Reshaping a nanobody against a TlpA family disulfide reductase

The surface covered by this nanobody was mostly helical, mixing prolines, hydrophobic side chains and glutamates, with loops at its edges. It belonged to a TlpA family protein disulfide reductase from Acidobacteriota. Every structure and binding outcome here came from computation rather than experiment.

Target sequence: MGNSLRERVVAVGDKAPKFTVRTDRGREVSTTDFGGKVLVVNFWATWCPPCIEEMPSLQAMAQQLGPKGVVVLGVSVDKNDVSYKRFLQQARVSFETSRDPEANISADYGTFKYPETYIIDREGKVRQKIIGPQDWTAPEVIRSIESLL

Starting nanobody: QVQLVESGGGLVQAGGSLRLACIASGRTSDINAMAWFRQAPGKEREFVAAIFLWVDFTYYGESVKGRFTISRDNAKNTVYLQMNRLKPEDTAVYFCAAKTKGRLGITKSSRYDFWGQGTQVTVSS

Here is the predicted structure of the unmutated complex.
Amino acid sequence: MGNSLRERVVAVGDKAPKFTVRTDRGREVSTTDFGGKVLVVNFWATWCPPCIEEMPSLQAMAQQLGPKGVVVLGVSVDKNDVSYKRFLQQARVSFETSRDPEANISADYGTFKYPETYIIDREGKVRQKIIGPQDWTAPEVIRSIESLL
Amino acid sequence: QVQLVESGGGLVQAGGSLRLACIASGRTSDINAMAWFRQAPGKEREFVAAIFLWVDFTYYGESVKGRFTISRDNAKNTVYLQMNRLKPEDTAVYFCAAKTKGRLGITKSSRYDFWGQGTQVTVSS
């Protein structure tokens, strides 16, 4: 049964659902390509004001913690590819992001409100789930992510 | 630090239009969004519209969506509110506000660090 647990949402302590995406840079990547690194999976859309609001701090955190082994991957549910790509260029988005226009990955994670972000440790377990926008550069947020390295 | 000055308010008949302007000056480099709020006598301050300056993305309150348009002129550090098809219910003092990126809550007035003095808009029936 492909979606037998569709009413179940991913919780802290669960093994992160696996997926494969083609990123905005044209690469096909999967969650297993980030083995040995901490993953921050951010579900978003260009029509989501709180997603837009947090994006500058998300980019700053990605830049600050990237050298330490933190990878940020955006997963967008935008259906319109042209407006999505225009937004990425205008906003100068610097972390990897990819569209999931059918919301298949969102469904596997049980994500129905945006933004939602999952912090996945090096063993593939969800250590944090953040619902709603976040100041990703707040010291306690940085320390919590760093504690998983 | 940051000063905001509104203009363009006035008296207009229902169905008419007004264009408000908000000029920002001072240390504007840390400002990532600007917004319009309004307050009618005896009521709470209400979110009207916002623009994320770093990407020119706009967002509107439901009561004004489709009638009002927020925009900006980067060269002049100016944000505009074009108000069309005005109704008596739009009568209020309109405030320009600005926030830094660490203050989350685009529609929440408590998250805005800098405020103008307000400009009166009166819509007569």
């Amino acid at each position: 049964m492909g979606n037998s647990l569709r009413e179940r949402v991913v919780a802290v302590g669960d093994k992160a659902p696996k997926f494969t995406v083609r990123t905005d840079r044209g690469r096909e990547v999967s969650t297993t390509d980030f083995g040995g690194k901490v993953l921050v999976v951010n579900f978003w859309a260009t029509w989501c004001p709180p997603c837009i609001e947090e994006m500058p701090s998300l980019q700053a955190m990605a830049q600050q913690l990237g050298p330490k082994g933190v990878v940020v991957l955006g997963v967008s549910v935008d259906k319109n590819d042209v407006s999505y790509k225009r937004f990425l260029q205008q906003a100068r988005v610097s972390f990897e992001t990819s569209r999931d226009p059918e919301a298949n990955i969102s469904a596997d994670y049980g994500t129905f409100k945006y933004p939602e972000t999952y912090i996945i440790d090096r063993e593939g377990k969800v250590r944090q789930k953040i619902i709603g926008p976040q100041d990703w550069t707040a010291p306690e947020v940085i320390r919590s992510i760093e504690s998983l390295l | 630090q940051v000063q905001l000055v509104e203009s363009g308010g006035g008296l207009v008949q229902a169905g008419g239009s007004l264009r408000l302007a908000c000029i920002a000056s001072g240390r504007t480099s840390d400002i990532n969004a600007m917004a319009w709020f309004r307050q009618a006598p005896g009521k709470e301050r209400e979110f009207v519209a916002a623009i994320f300056l770093w990407v020119d993305f706009t967002y509107y309150g439901e009561s004004v969506k489709g009638r009002f348009t927020i925009s900006r002129d980067n060269a002049k550090n100016t944000v505009y509110l074009q108000m069309n098809r005005l109704k008596p219910e739009d009568t209020a003092v309109y405030f320009c506000a600005a926030k830094t990126k660490g203050r989350l809550g685009i529609t929440k007035s408590s998250r805005y660090d800098f405020w103008g003095q307000g400009t009166q808009v009166t819509v007569s029936s």

Residues are numbered sequentially along each chain, not by an antibody scheme. At the start, the binder's CDR2 lay across target P49, I52 and their helical neighbors, while CDR3 gathered around target E53. Each design was made from, and compared with, the best one so far, called the parent.

The first design carried W54V/F57N in CDR2. Binder W54 had rested against target I52, M55, P56 and A91, and F57 against target I52. The prediction was a far worse binder. No reliable bound arrangement emerged. Losing both aromatic rings probably left too little to cover this hydrophobic patch, though the effects could not be separated.

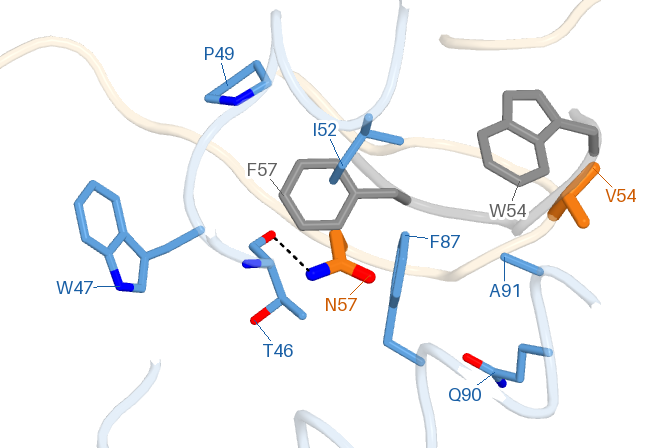
W54V/F57N near target I52, F87 and A91, with old side chains gray, new ones orange and target residues blue. These views use one predicted model apiece and draw its polar contacts as dashes; some don't hold up in repeat predictions, and the text doesn't count them.

F52V/Y59N also altered CDR2, where F52 had touched target P49, I52 and E53, and Y59 had leaned on target P49. Predicted binding by this variant trailed the parent's by a wide margin. Its placement was uncertain. Aromatic rings sit well against proline, and shortening both side chains may have left P49 uncovered.

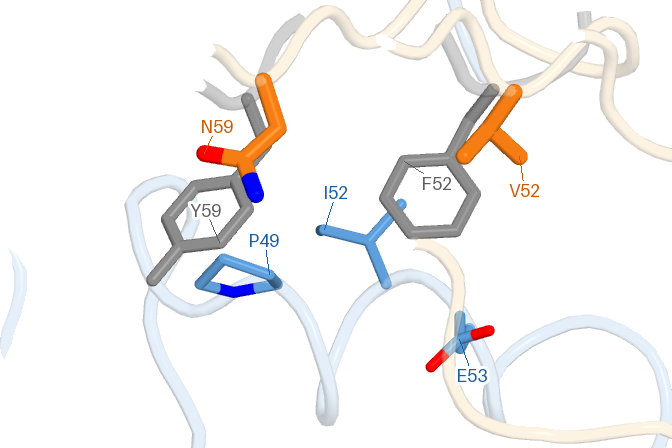
F52V/Y59N beside target P49, I52 and E53.

Next came W54F/I106T. W54 had occupied the hydrophobic patch, while I106 in CDR3 had hydrogen-bonded to target E53 through its backbone. This binder was predicted to bind about as strongly as the parent. F54 kept the tryptophan's partners, suggesting that a smaller ring could serve, and T106 added another hydrogen bond to E53. Binder K101 reached target P56, but binder V55 lost its backbone hydrogen bond to target Q90. The parent was retained.

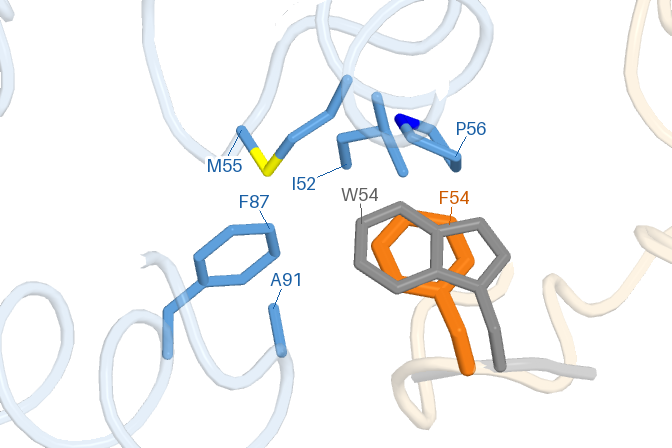
W54F among target I52, M55, P56, F87 and A91.

F52L/G105R changed the ring beside target P49, I52 and E53, along with a CDR3 glycine whose backbone hydrogen-bonded to E53. With these in place, the binder was expected to bind far worse. No dependable complex was obtained. Arginine might seem a natural partner for glutamate, but its length or charge may have fitted poorly here, and the leucine could equally have been responsible.

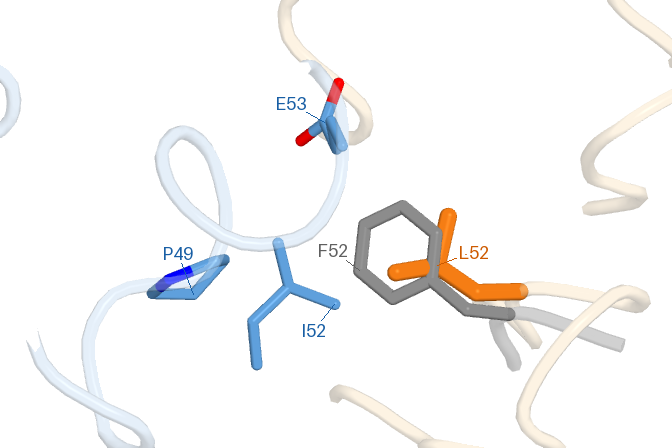
F52L beside target P49, I52 and E53.

W54L/G105N replaced the same glycine and the tryptophan lying against target I52, M55, P56 and A91. Once they were introduced, the predicted interaction weakened. The binder found no well-defined position. Leucine lacks the flat face shared by tryptophan and phenylalanine, a possible explanation, although the asparagine's part was unresolved.

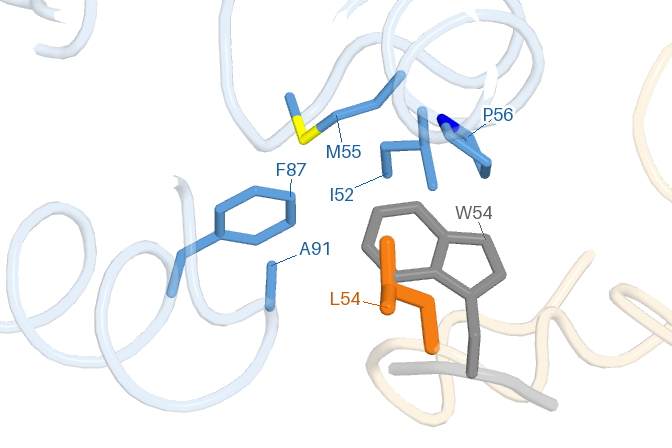
W54L near target I52, M55, P56, F87 and A91.

F52I alone exchanged the ring touching target P49, I52 and E53 for a branched side chain. The prediction was essentially no change in binding. The isoleucine kept P49 and target I52 but let go of E53. Binder W54 gained a hydrogen bond to the backbone of target I52, and binder I106 met P49, perhaps compensating. An aromatic ring seemed dispensable here, but the parent stayed.

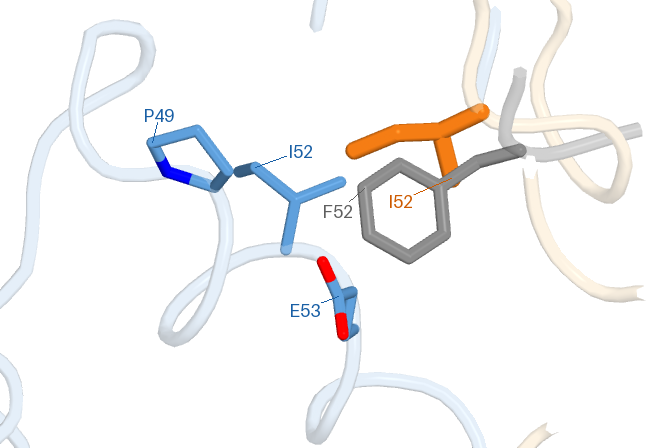
F52I next to target P49, I52 and E53.

In Y59D/L104R, the outgoing tyrosine had touched target P49, and the outgoing CDR3 leucine had lain against target E53, P133 and Q134. Modelled binding fell far behind the parent's. No trustworthy arrangement was found. Both replacements put charge where nonpolar surfaces had met, and the cost of stripping water from either could explain the result.

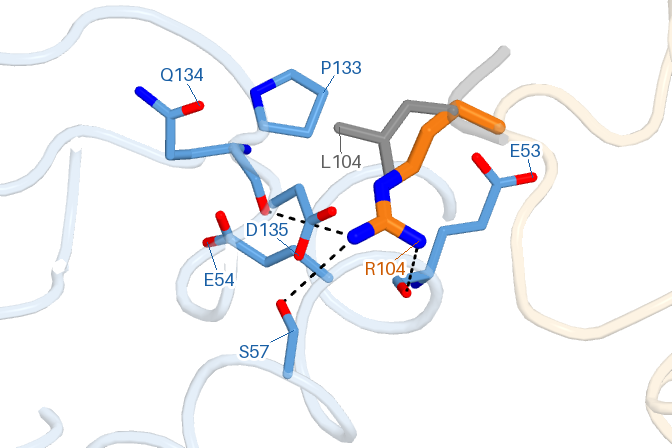
L104R near target E53, E54, P133, Q134 and D135.

L104F changed only that leucine beside target E53, P133 and Q134. This binder was predicted to bind much more strongly than the parent. The phenylalanine kept those partners and added target E54, probably because its broad ring covered both the proline and the glutamates' carbon stems. CDR2 contacts shifted too: W54 reached target F87, F57 reached target R86, and Y59 hydrogen-bonded to the backbone of target T46, while V55 lost its bond to Q90. This design became the parent.

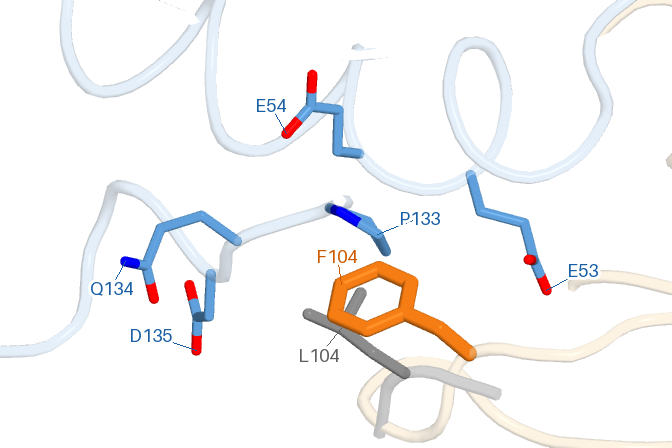
L104F among target E53, E54, P133, Q134 and D135.

F57K replaced a CDR2 ring that now lay against target T46, R86 and F87. With the lysine in place, the binder was expected to bind worse. K57 only grazed T46, and binder W54 lost touch with F87. A flexible, positive side chain was probably a poor substitute beside an aromatic ring and an arginine.

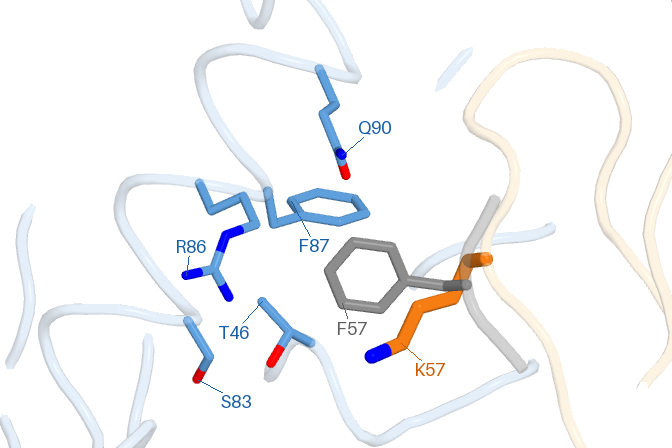
F57K near target T46, R86 and F87.

K99P/G105F altered two CDR3 partners of target E53, the lysine that formed a salt bridge with it and the glycine that offered a backbone hydrogen bond. The predicted interaction persisted roughly unaltered. P99 made no lasting contact, while F105 kept the backbone bond and settled against target P50 and P133. Binder I106 also leaned on E53. New nonpolar contact may have offset the lost salt bridge, and position 105 evidently could accept bulk in this setting. Neither replacement was kept.

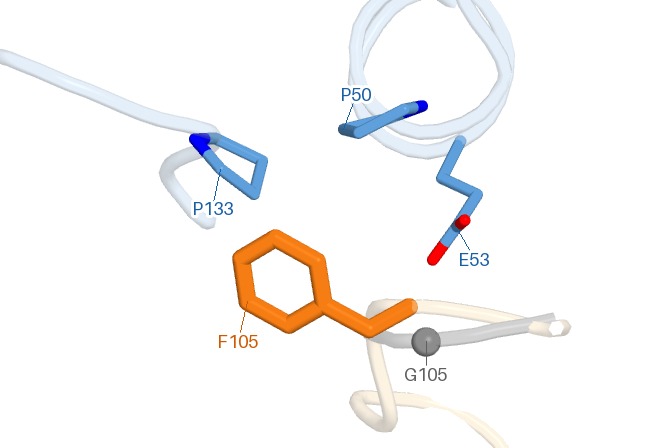
G105F beside target P50, E53 and P133.

D56Y changed a CDR2 aspartate that only brushed target R86 and Q90. The prediction was a binder much like the parent, which stayed. The tyrosine merely skimmed Q90, apparently finding little to cover. Binder F57 traded R86 for target I52, W54 lost F87, and Y59 lost its hydrogen bond to T46, all without an evident net effect.

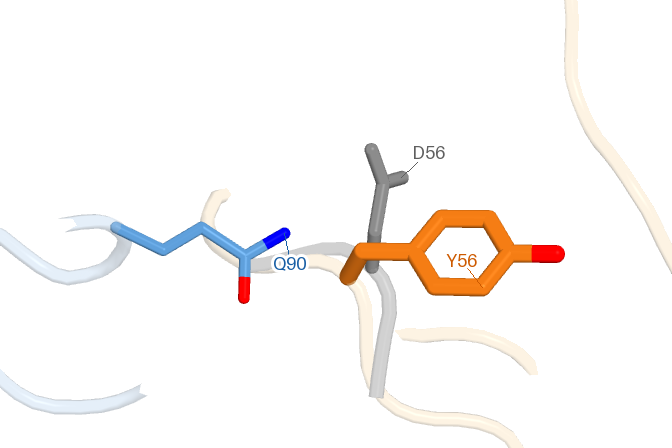
D56Y near target Q90.

F52I/I106L paired replacements in CDR2 and CDR3. F52 had touched target P49, I52 and E53, while I106 had touched P49 and hydrogen-bonded to E53 through its backbone. Predicted binding surpassed the parent's. Binder I52 met target I52 and E53, and L106 kept P49 without the hydrogen bond. W54 bonded to the backbone of target I52, and F57 moved from T46, R86 and F87 to P49 and target I52. The loops may have fitted more snugly, but F52I had been tested alone only in an earlier parent, so neither replacement could take the credit. Both were carried forward.

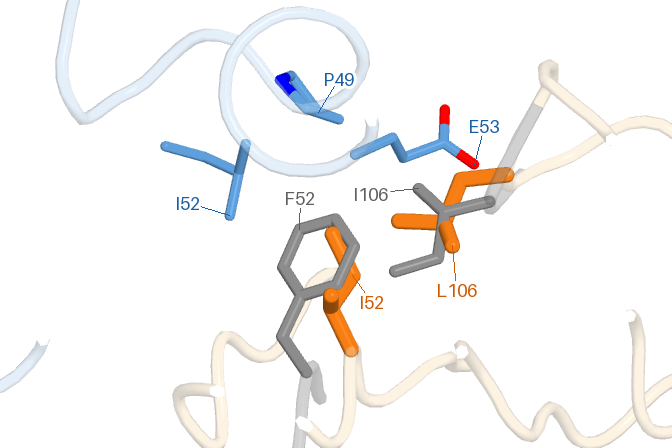
F52I/I106L beside target P49, I52 and E53.

D56G/G102F changed a CDR2 and a CDR3 residue, neither in steady contact with the target. This binder was predicted to bind more weakly than the parent. G56 remained out of contact, while F102 reached target D135. The contacts did not explain the loss, though adding one glycine and removing another might have changed the loops' preferred shapes.

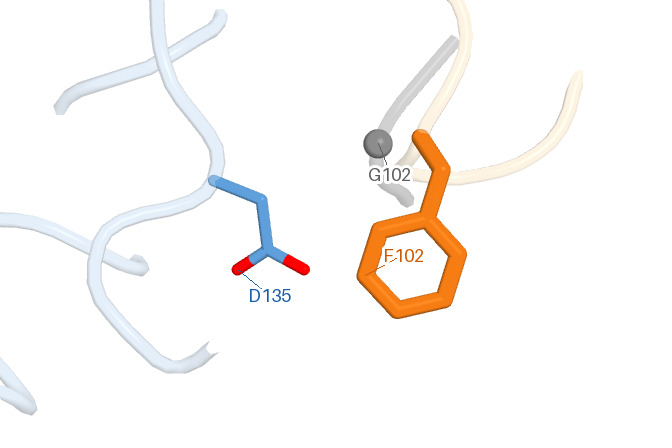
G102F next to target D135.

N32T/L106V replaced a CDR1 asparagine that grazed target E53 and the CDR3 leucine resting on target P49. With both in place, the binder was expected to bind better. T32 made no steady contact, and V106 still touched P49. Binder I52 regained P49, while F57 left P49 and target I52 for T46 and F87. Smaller side chains may have let their neighbors settle, although their separate contributions were unknown. This design became the parent.

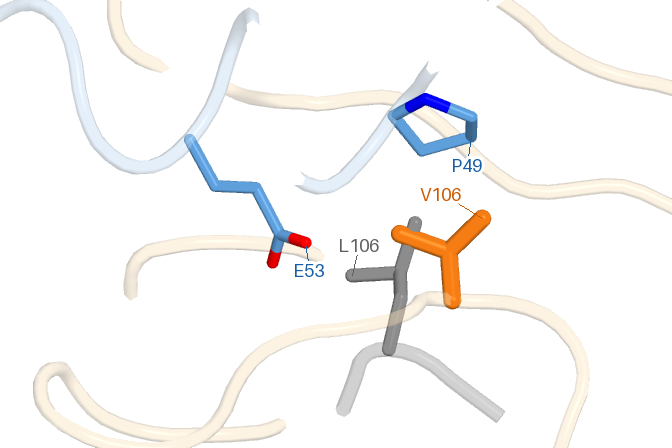
L106V near target P49 and E53.

S29D changed a CDR1 serine with no lasting target contact. Once it was introduced, the predicted interaction stayed about the same. The aspartate found no partner either, probably lying too far away to matter, and was not kept.

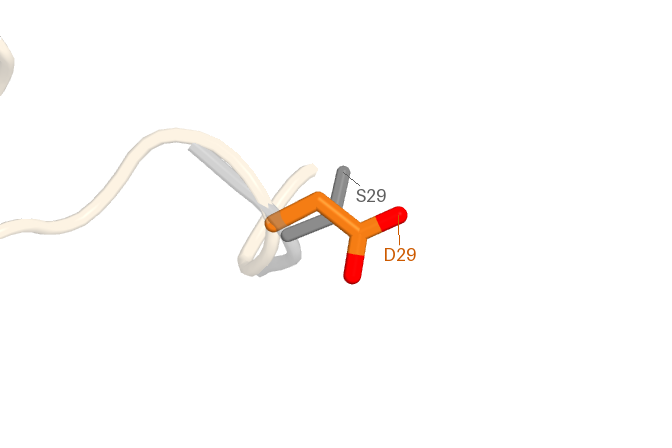
S29D, with no target residue close enough to be drawn.

The best design overall carried N32T/F52I/L104F/I106V relative to the start. Its interface was modelled with confidence, and it was predicted to bind far better than the starting nanobody.

Final nanobody: QVQLVESGGGLVQAGGSLRLACIASGRTSDITAMAWFRQAPGKEREFVAAIILWVDFTYYGESVKGRFTISRDNAKNTVYLQMNRLKPEDTAVYFCAAKTKGRFGVTKSSRYDFWGQGTQVTVSS

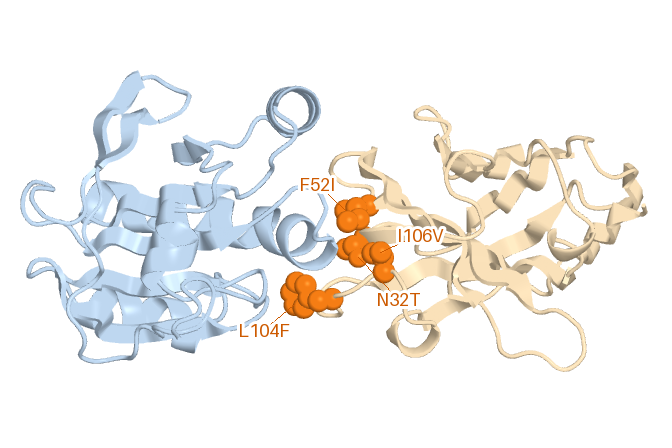
The final complex, with the target pale blue, the binder pale orange and side chains differing from the start shown as orange spheres.

Against this target, the predictions favored broad hydrophobic cover with polar anchors. The clearest preference was phenylalanine at binder position 104, against target E53, E54, P133 and Q134. Position 54 appeared to need an aromatic ring over target I52, M55, P56, F87 and A91, with V55 alongside. F57 suited target T46 and F87, while Y59 covered W47 and P49 and hydrogen-bonded to the backbone of T46. Isoleucine at 52 and valine at 106 completed the cover of P49. Target E53 was held by binder K99 and the backbone of G105, although the salt bridge could be given up when phenylalanine occupied 105.

The predictions argued against lysine at 57 and, less certainly because the replacements came in pairs, against aliphatic residues at 54 and charged or small polar residues in place of the rings at 57, 59 and 104. Replacements at peripheral positions 29, 56 and 102 brought no predicted gain.